The target was the DUF4369 domain-containing protein from Alistipes ihumii.

Target sequence: MKKAAFLISAILAAGCGVPENAFLVEGYVPTLKDSTRLILTRFEGEMLIPVDTAHATNGRFSFRYPATGKGRLAILTFSDDVSDMFLPLWSAPGEKAVITGDNNYKRTWSVKSRIPEQREAERYKQAAKRIREIAADFHGILQTVEYARCLGRQHRR

Starting minibinder: GVRVTPEPDGVRIEARFPGARAARVLIRHGDRALLVPLERSADPDVFRVFVPKSKFPFVEGADYEILVDALL

All structures and outcomes here were predicted rather than measured, and real binding may differ.

## Variant 1

R24Y with L26Y was predicted to impair binding severely. In the starting binder, both residues lay on strand 3 against the target's Met85, with Leu26 also reaching target Leu48 and Phe86. The variant could not be placed reliably; perhaps this hydrophobic patch lacked room for two tyrosines.

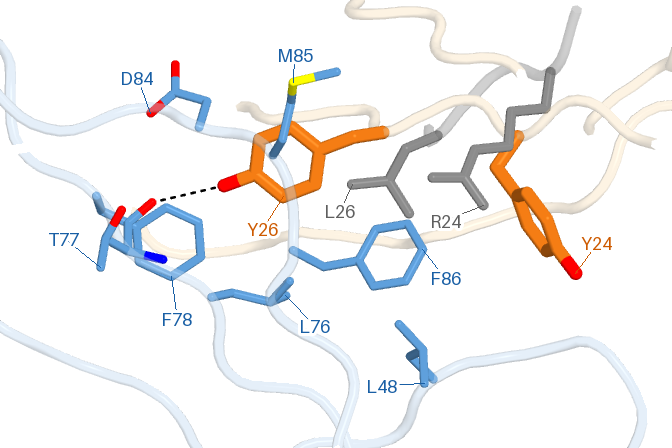
R24Y and L26Y near target Leu48, Met85 and Phe86, with old side chains gray, new ones orange and target residues blue. Dashes in these pictures mark polar contacts in a single prediction; the text goes by what most predictions agree on, which may be fewer bonds.

## Variant 2

V2L was disfavored by the calculation. The binder's Val2, on strand 1, had rested against target Thr144, whereas leucine found no consistent partner. The shorter, branched valine may have fitted this pose better.

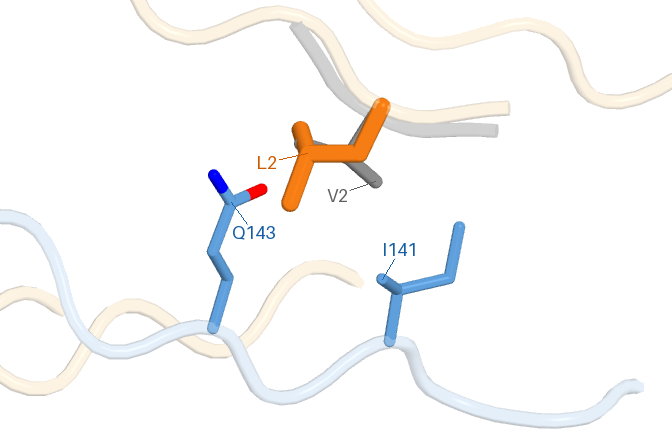
V2L near target Ile141 and Gln143, with the old binder laid onto the new pose.

## Variant 3

With L35N and A70G, the design was expected to be a much weaker binder. On strand 4, binder Leu35 had paired its backbone with target Glu46 and covered Met85 and Phe86, while binder Ala70 only grazed target Ile141 and Leu142. No dependable pose remained. Lost hydrophobic contact seemed a likely cause, though glycine could also have loosened strand 6.

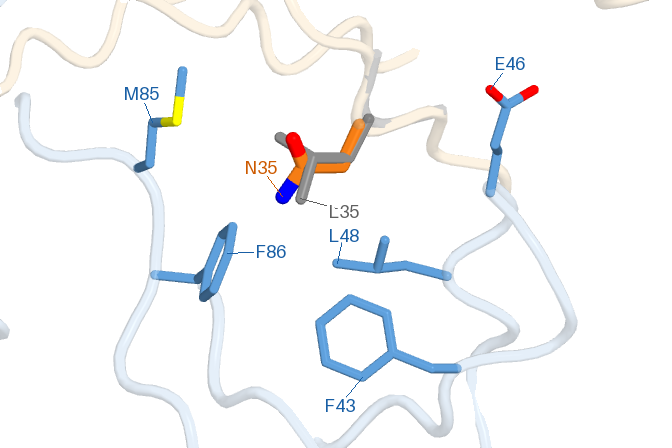
L35N laid onto the earlier pose, near target Glu46, Met85 and Phe86.

## Variant 4

The pair V25I and F56L was computed to be unfavorable. Binder position 25 skimmed target Met85 either way, but leucine lost the contact that loop residue Phe56 had made with target Met47. Although binder Pro57 picked up Met47, Leu26 and Leu35 gave up some hydrophobic contacts, suggesting that the aromatic ring helped seat the binder.

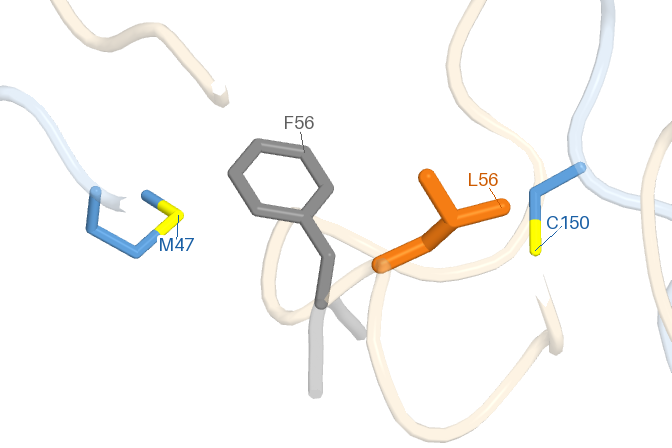
F56L beside target Met47 and Cys150.

## Variant 5

The calculation strongly disfavored L34I with D63E. Binder Leu34 had lain against target Glu46 and Met47, and binder Asp63 had formed a salt bridge with target Arg149. Both mutations were conservative, yet the complex became too uncertain to show which had mattered.

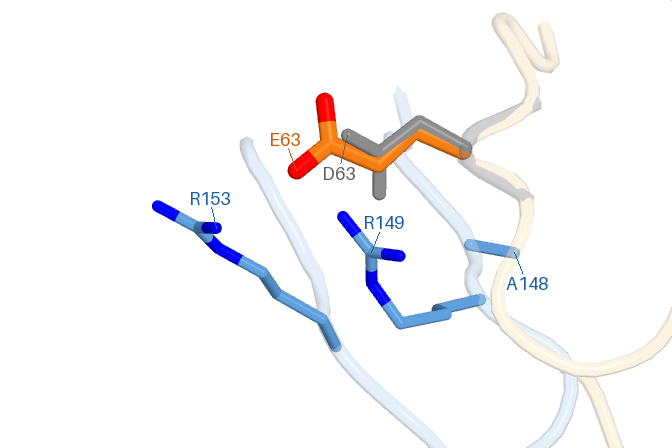
D63E laid onto the earlier pose, near target Ala148, Arg149 and Arg153.

## Variant 6

R28Q with E65R was predicted to improve binding, and this variant became the working design. Binder Arg28 had touched target Leu76 and Phe78 and hydrogen-bonded to the Thr77 backbone; glutamine here kept only Phe78. On strand 6, binder Glu65 had leaned on target Val145 and Tyr147, whereas arginine kept Tyr147 and bonded to the backbone of Thr77 and Ser79. Its long, hydrogen-donating side chain plausibly suited that loop, although this variant did not separate the two mutations.

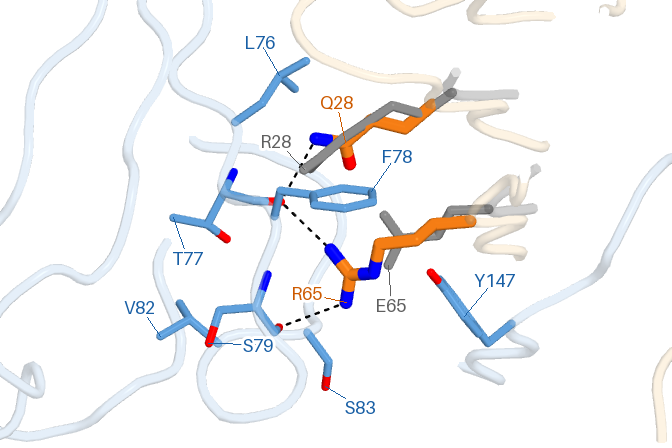
R28Q and E65R near target Thr77, Phe78, Ser79 and Tyr147.

## Variant 7

A variant carrying R32K and R65K was expected to be a weaker binder. The pose moved, and binder position 32 traded target Pro50 for Met47. Binder Lys65 lay against target Val145 and Tyr147 without arginine's bonds to the loop backbone, hinting that positive charge alone was insufficient.

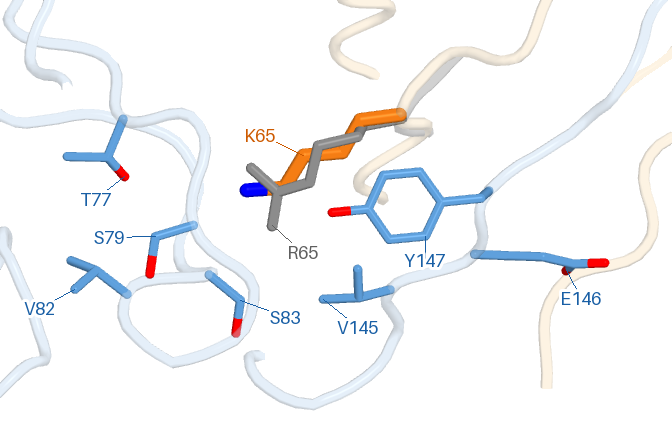
R65K near target Thr77, Ser79, Val145 and Tyr147.

## Variant 8

D63E combined with L67P was computed to be highly unfavorable. Binder Glu63 preserved the salt bridge to target Arg149. Binder Leu67 had contacted target Met85 and Val145, but proline kept only Met85. Lacking a backbone amide hydrogen, proline probably disturbed strand 6, where its neighbors Ile66 and Val68 paired with the target's backbone.

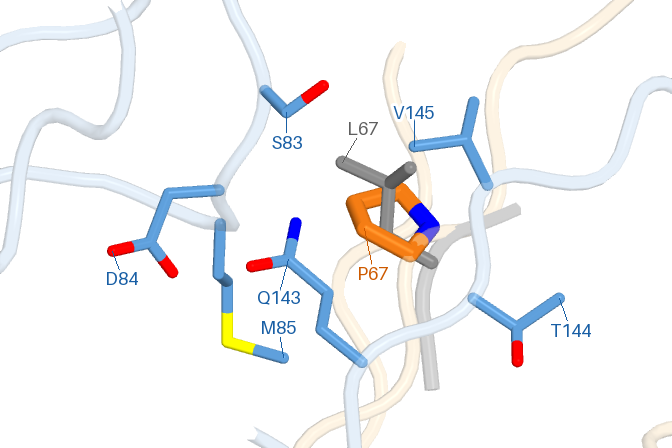
L67P near target Met85, Thr144 and Val145.

## Variant 9

Together, R32D and E60H were predicted to impair binding greatly. Binder Arg32 had rested on target Pro50, while the binder's loop residue Glu60 only brushed target Arg153 and His155. Aspartate shortened one side chain and reversed its charge, and histidine removed an acid near a basic residue, but without a trustworthy pose the cause stayed unresolved.

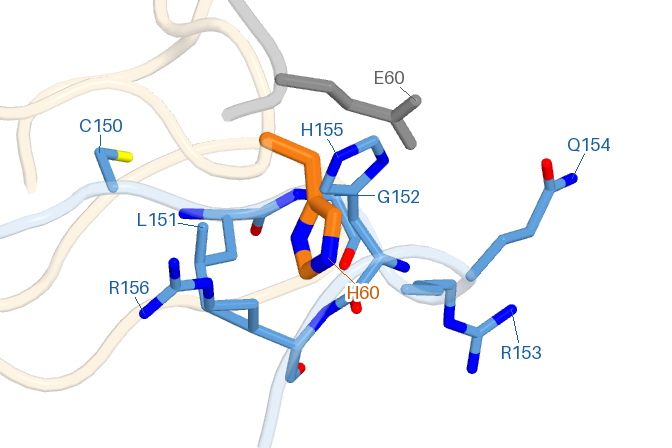
E60H laid onto the earlier pose, near target Arg153 and His155.

## Variant 10

G30E was favored by the calculation and joined the working design. This binder loop position made only glancing contact with target Arg37 and Phe78 before and after, so the contacts did not explain the gain. Longer-range attraction between the glutamate and Arg37 was one possibility.

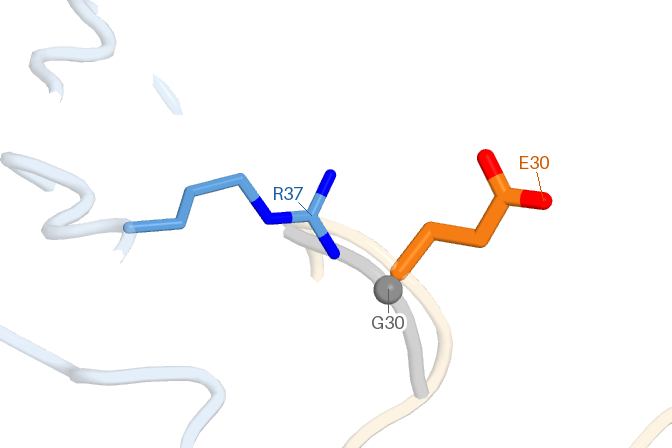
G30E beside target Arg37.

## Variant 11

D63N with D69V gave what was expected to be a far weaker binder. Binder Asp63 had no stable partner in the working design, and asparagine there met target Thr144 and Glu146. Binder Asp69 had touched target Met85 and formed a salt bridge with Arg107; valine kept Met85 and added Phe138, but lost the bridge. The added packing apparently could not replace that charge pair.

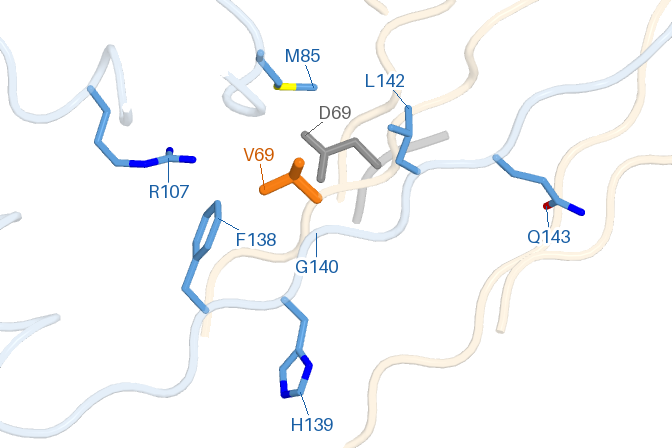
D69V near target Met85, Arg107 and Phe138.

## Variant 12

The calculation disfavored A62Y with D69N. The new tyrosine, in a binder loop, scarcely reached target Ala148. Binder Asn69 kept target Met85 but exchanged the Arg107 salt bridge for a hydrogen bond to Asp84. Although binder Glu30 gained a bridge to target Arg37, the result again suggested that the charge at position 69 mattered.

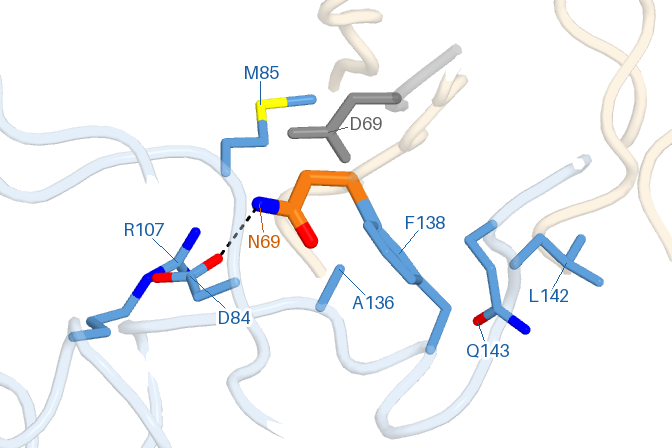
D69N near target Asp84, Met85 and Arg107.

## Variant 13

The single reversion R65E was predicted to impair binding sharply. Binder Glu65 retained contact with target Phe78 and gained Tyr147 and a salt bridge to Arg37, but the backbone bonds to Thr77 and Ser79 disappeared. The binder shifted, and its Gln28 lost a bond it had by then formed to target Thr77. This isolated the value of Arg65, probably as an anchor on that loop.

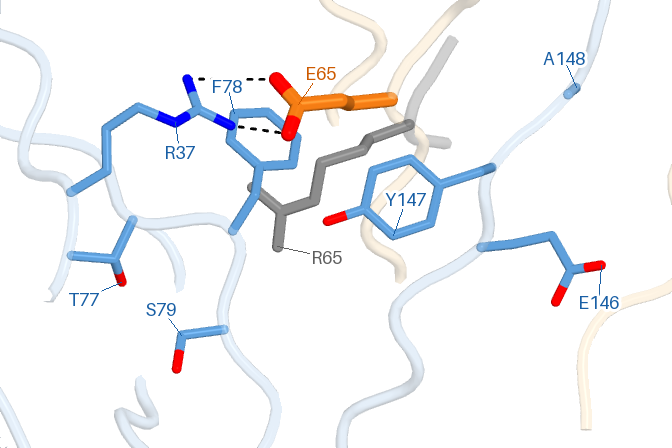
R65E near target Arg37, Thr77, Phe78 and Ser79.

## Variant 14

L26F plus L67P was strongly disfavored by the calculation. Both binder positions kept target Met85 and gained Asp84, and the phenylalanine exchanged target Leu48 for Leu76 and Phe86. As the pose changed, binder Arg24 left target Met85 and Phe86, and binder Phe56 left target Met47. Proline in the strand was again suspect, though the larger ring may have contributed.

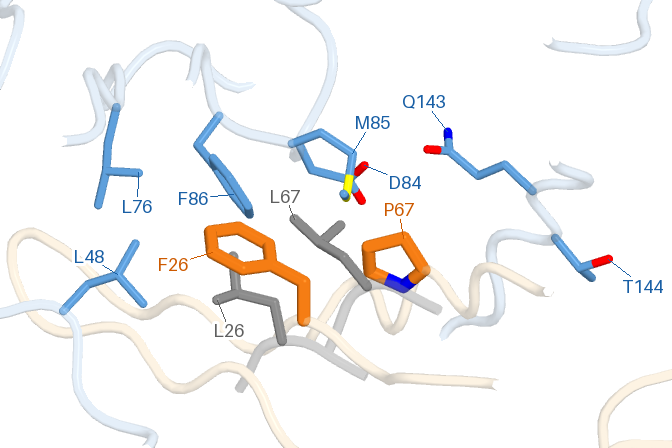
L26F and L67P near target Leu48, Leu76, Asp84, Met85 and Phe86.

## Variant 15

H29R with L67D was computed to be favorable, and both entered the working design. Binder position 29 had no persistent target contact either way. Binder Leu67 had been touching only target Met85; in a shifted pose, aspartate also met Val145 and hydrogen-bonded to Gln143, while binder Asp63 reached target Phe78. The new hydrogen bond was a plausible explanation, but an indirect effect of Arg29 could not be excluded.

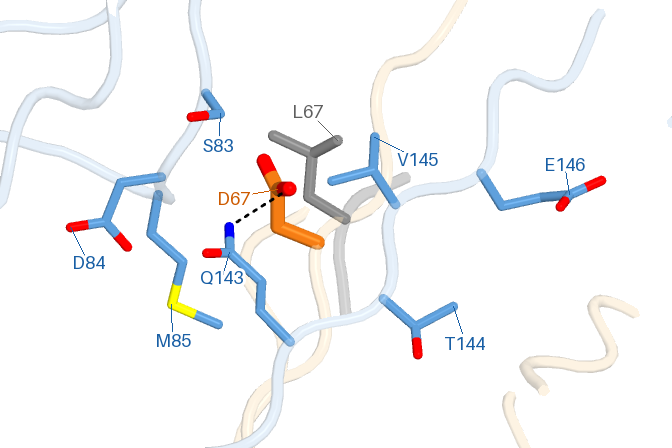
L67D near target Met85, Gln143 and Val145.

## Variant 16

Adding D31W and P37Y was predicted to weaken binding substantially. The binder's loop residue Asp31 had sat against target Ile39 and Pro50, and tryptophan, despite its size, held only Pro50. Binder position 37 lost its faint contact with target Glu46, and binder Arg32 came off target Pro50. The loop may have been too confined for an indole ring.

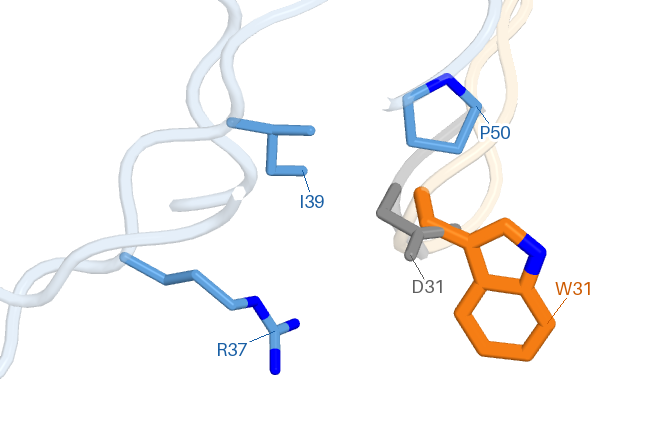
D31W near target Arg37, Ile39 and Pro50.

## Variant 17

With V2L and Q28R, the design was expected to be a much weaker binder. This time binder Leu2 kept target Thr144. Binder Arg28 retained glutamine's contacts with target Phe78 and the Thr77 backbone but lost Leu76. The pose shifted and binder Asp63 and Arg65 both left target Phe78, pointing toward position 28 as the cause.

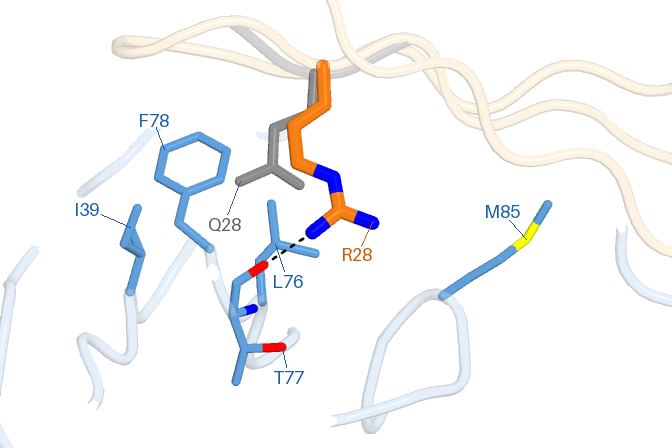
Q28R near target Leu76, Thr77 and Phe78.

## Variant 18

Q28R alone was computed to be highly unfavorable, so V2L was not needed for a large loss. Binder Arg28 still bonded to the target's Thr77 backbone but lost glutamine's packing against Leu76 and Phe78, and binder Asp63 and Arg65 again left that ring. Arginines at both 28 and 65 may have crowded or repelled each other at the same target loop.

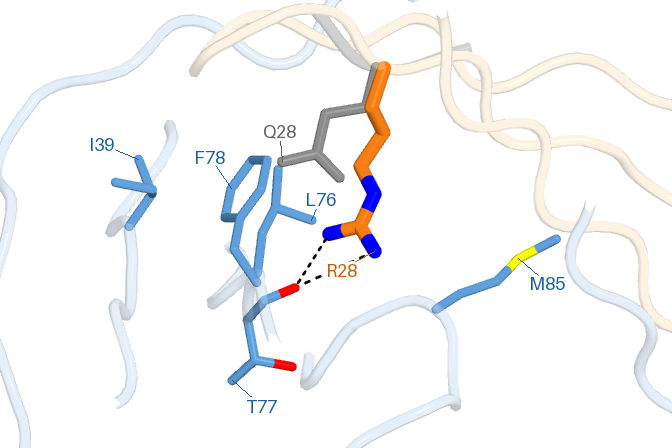
Q28R among target Ile39, Leu76, Thr77, Phe78 and Met85.

## The final design and what the target wants

Variant 15 was the best overall, carrying R28Q, H29R, G30E, E65R and L67D. It was predicted to bind far better than the starting design, with a confidently modelled interface.

Final sequence: GVRVTPEPDGVRIEARFPGARAARVLIQREDRALLVPLERSADPDVFRVFVPKSKFPFVEGADYRIDVDALL

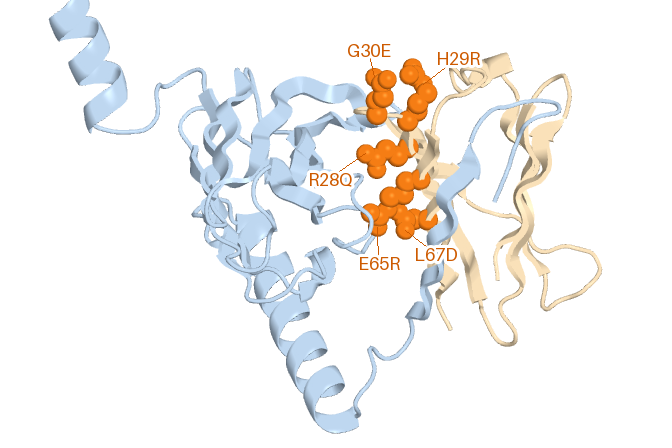
The final complex, with the target pale blue, the binder pale orange and side chains that differ from the start as orange spheres.

The predictions favored a binder that paired backbones with the target in two places: strand 4 with target Glu46 and Leu48, and strand 6 with the target stretch from Leu142 to Ala148. Binder Leu26 and Leu35 covered the target's hydrophobic patch of Leu48, Met85 and Phe86. The preferred designs also kept aromatic Phe56 against target Met47, compact Val2 against target Thr144, and Asp31 and Arg32 around target Pro50.

The clearest predicted preferences, each isolated by a single mutation, were for binder Arg65 to bond with the backbone of the target loop around Ser79, glutamine rather than a second arginine at 28, and glutamate rather than glycine at 30. Paired mutations gave more tentative support to binder Asp69 facing target Arg107 and binder Asp67 facing target Gln143.

The calculation disfavored variants containing proline at binder position 67, aromatic bulk at 24, 26 or 31, asparagine at 35, or a neutral residue at 69, although each of these changes came with a second mutation.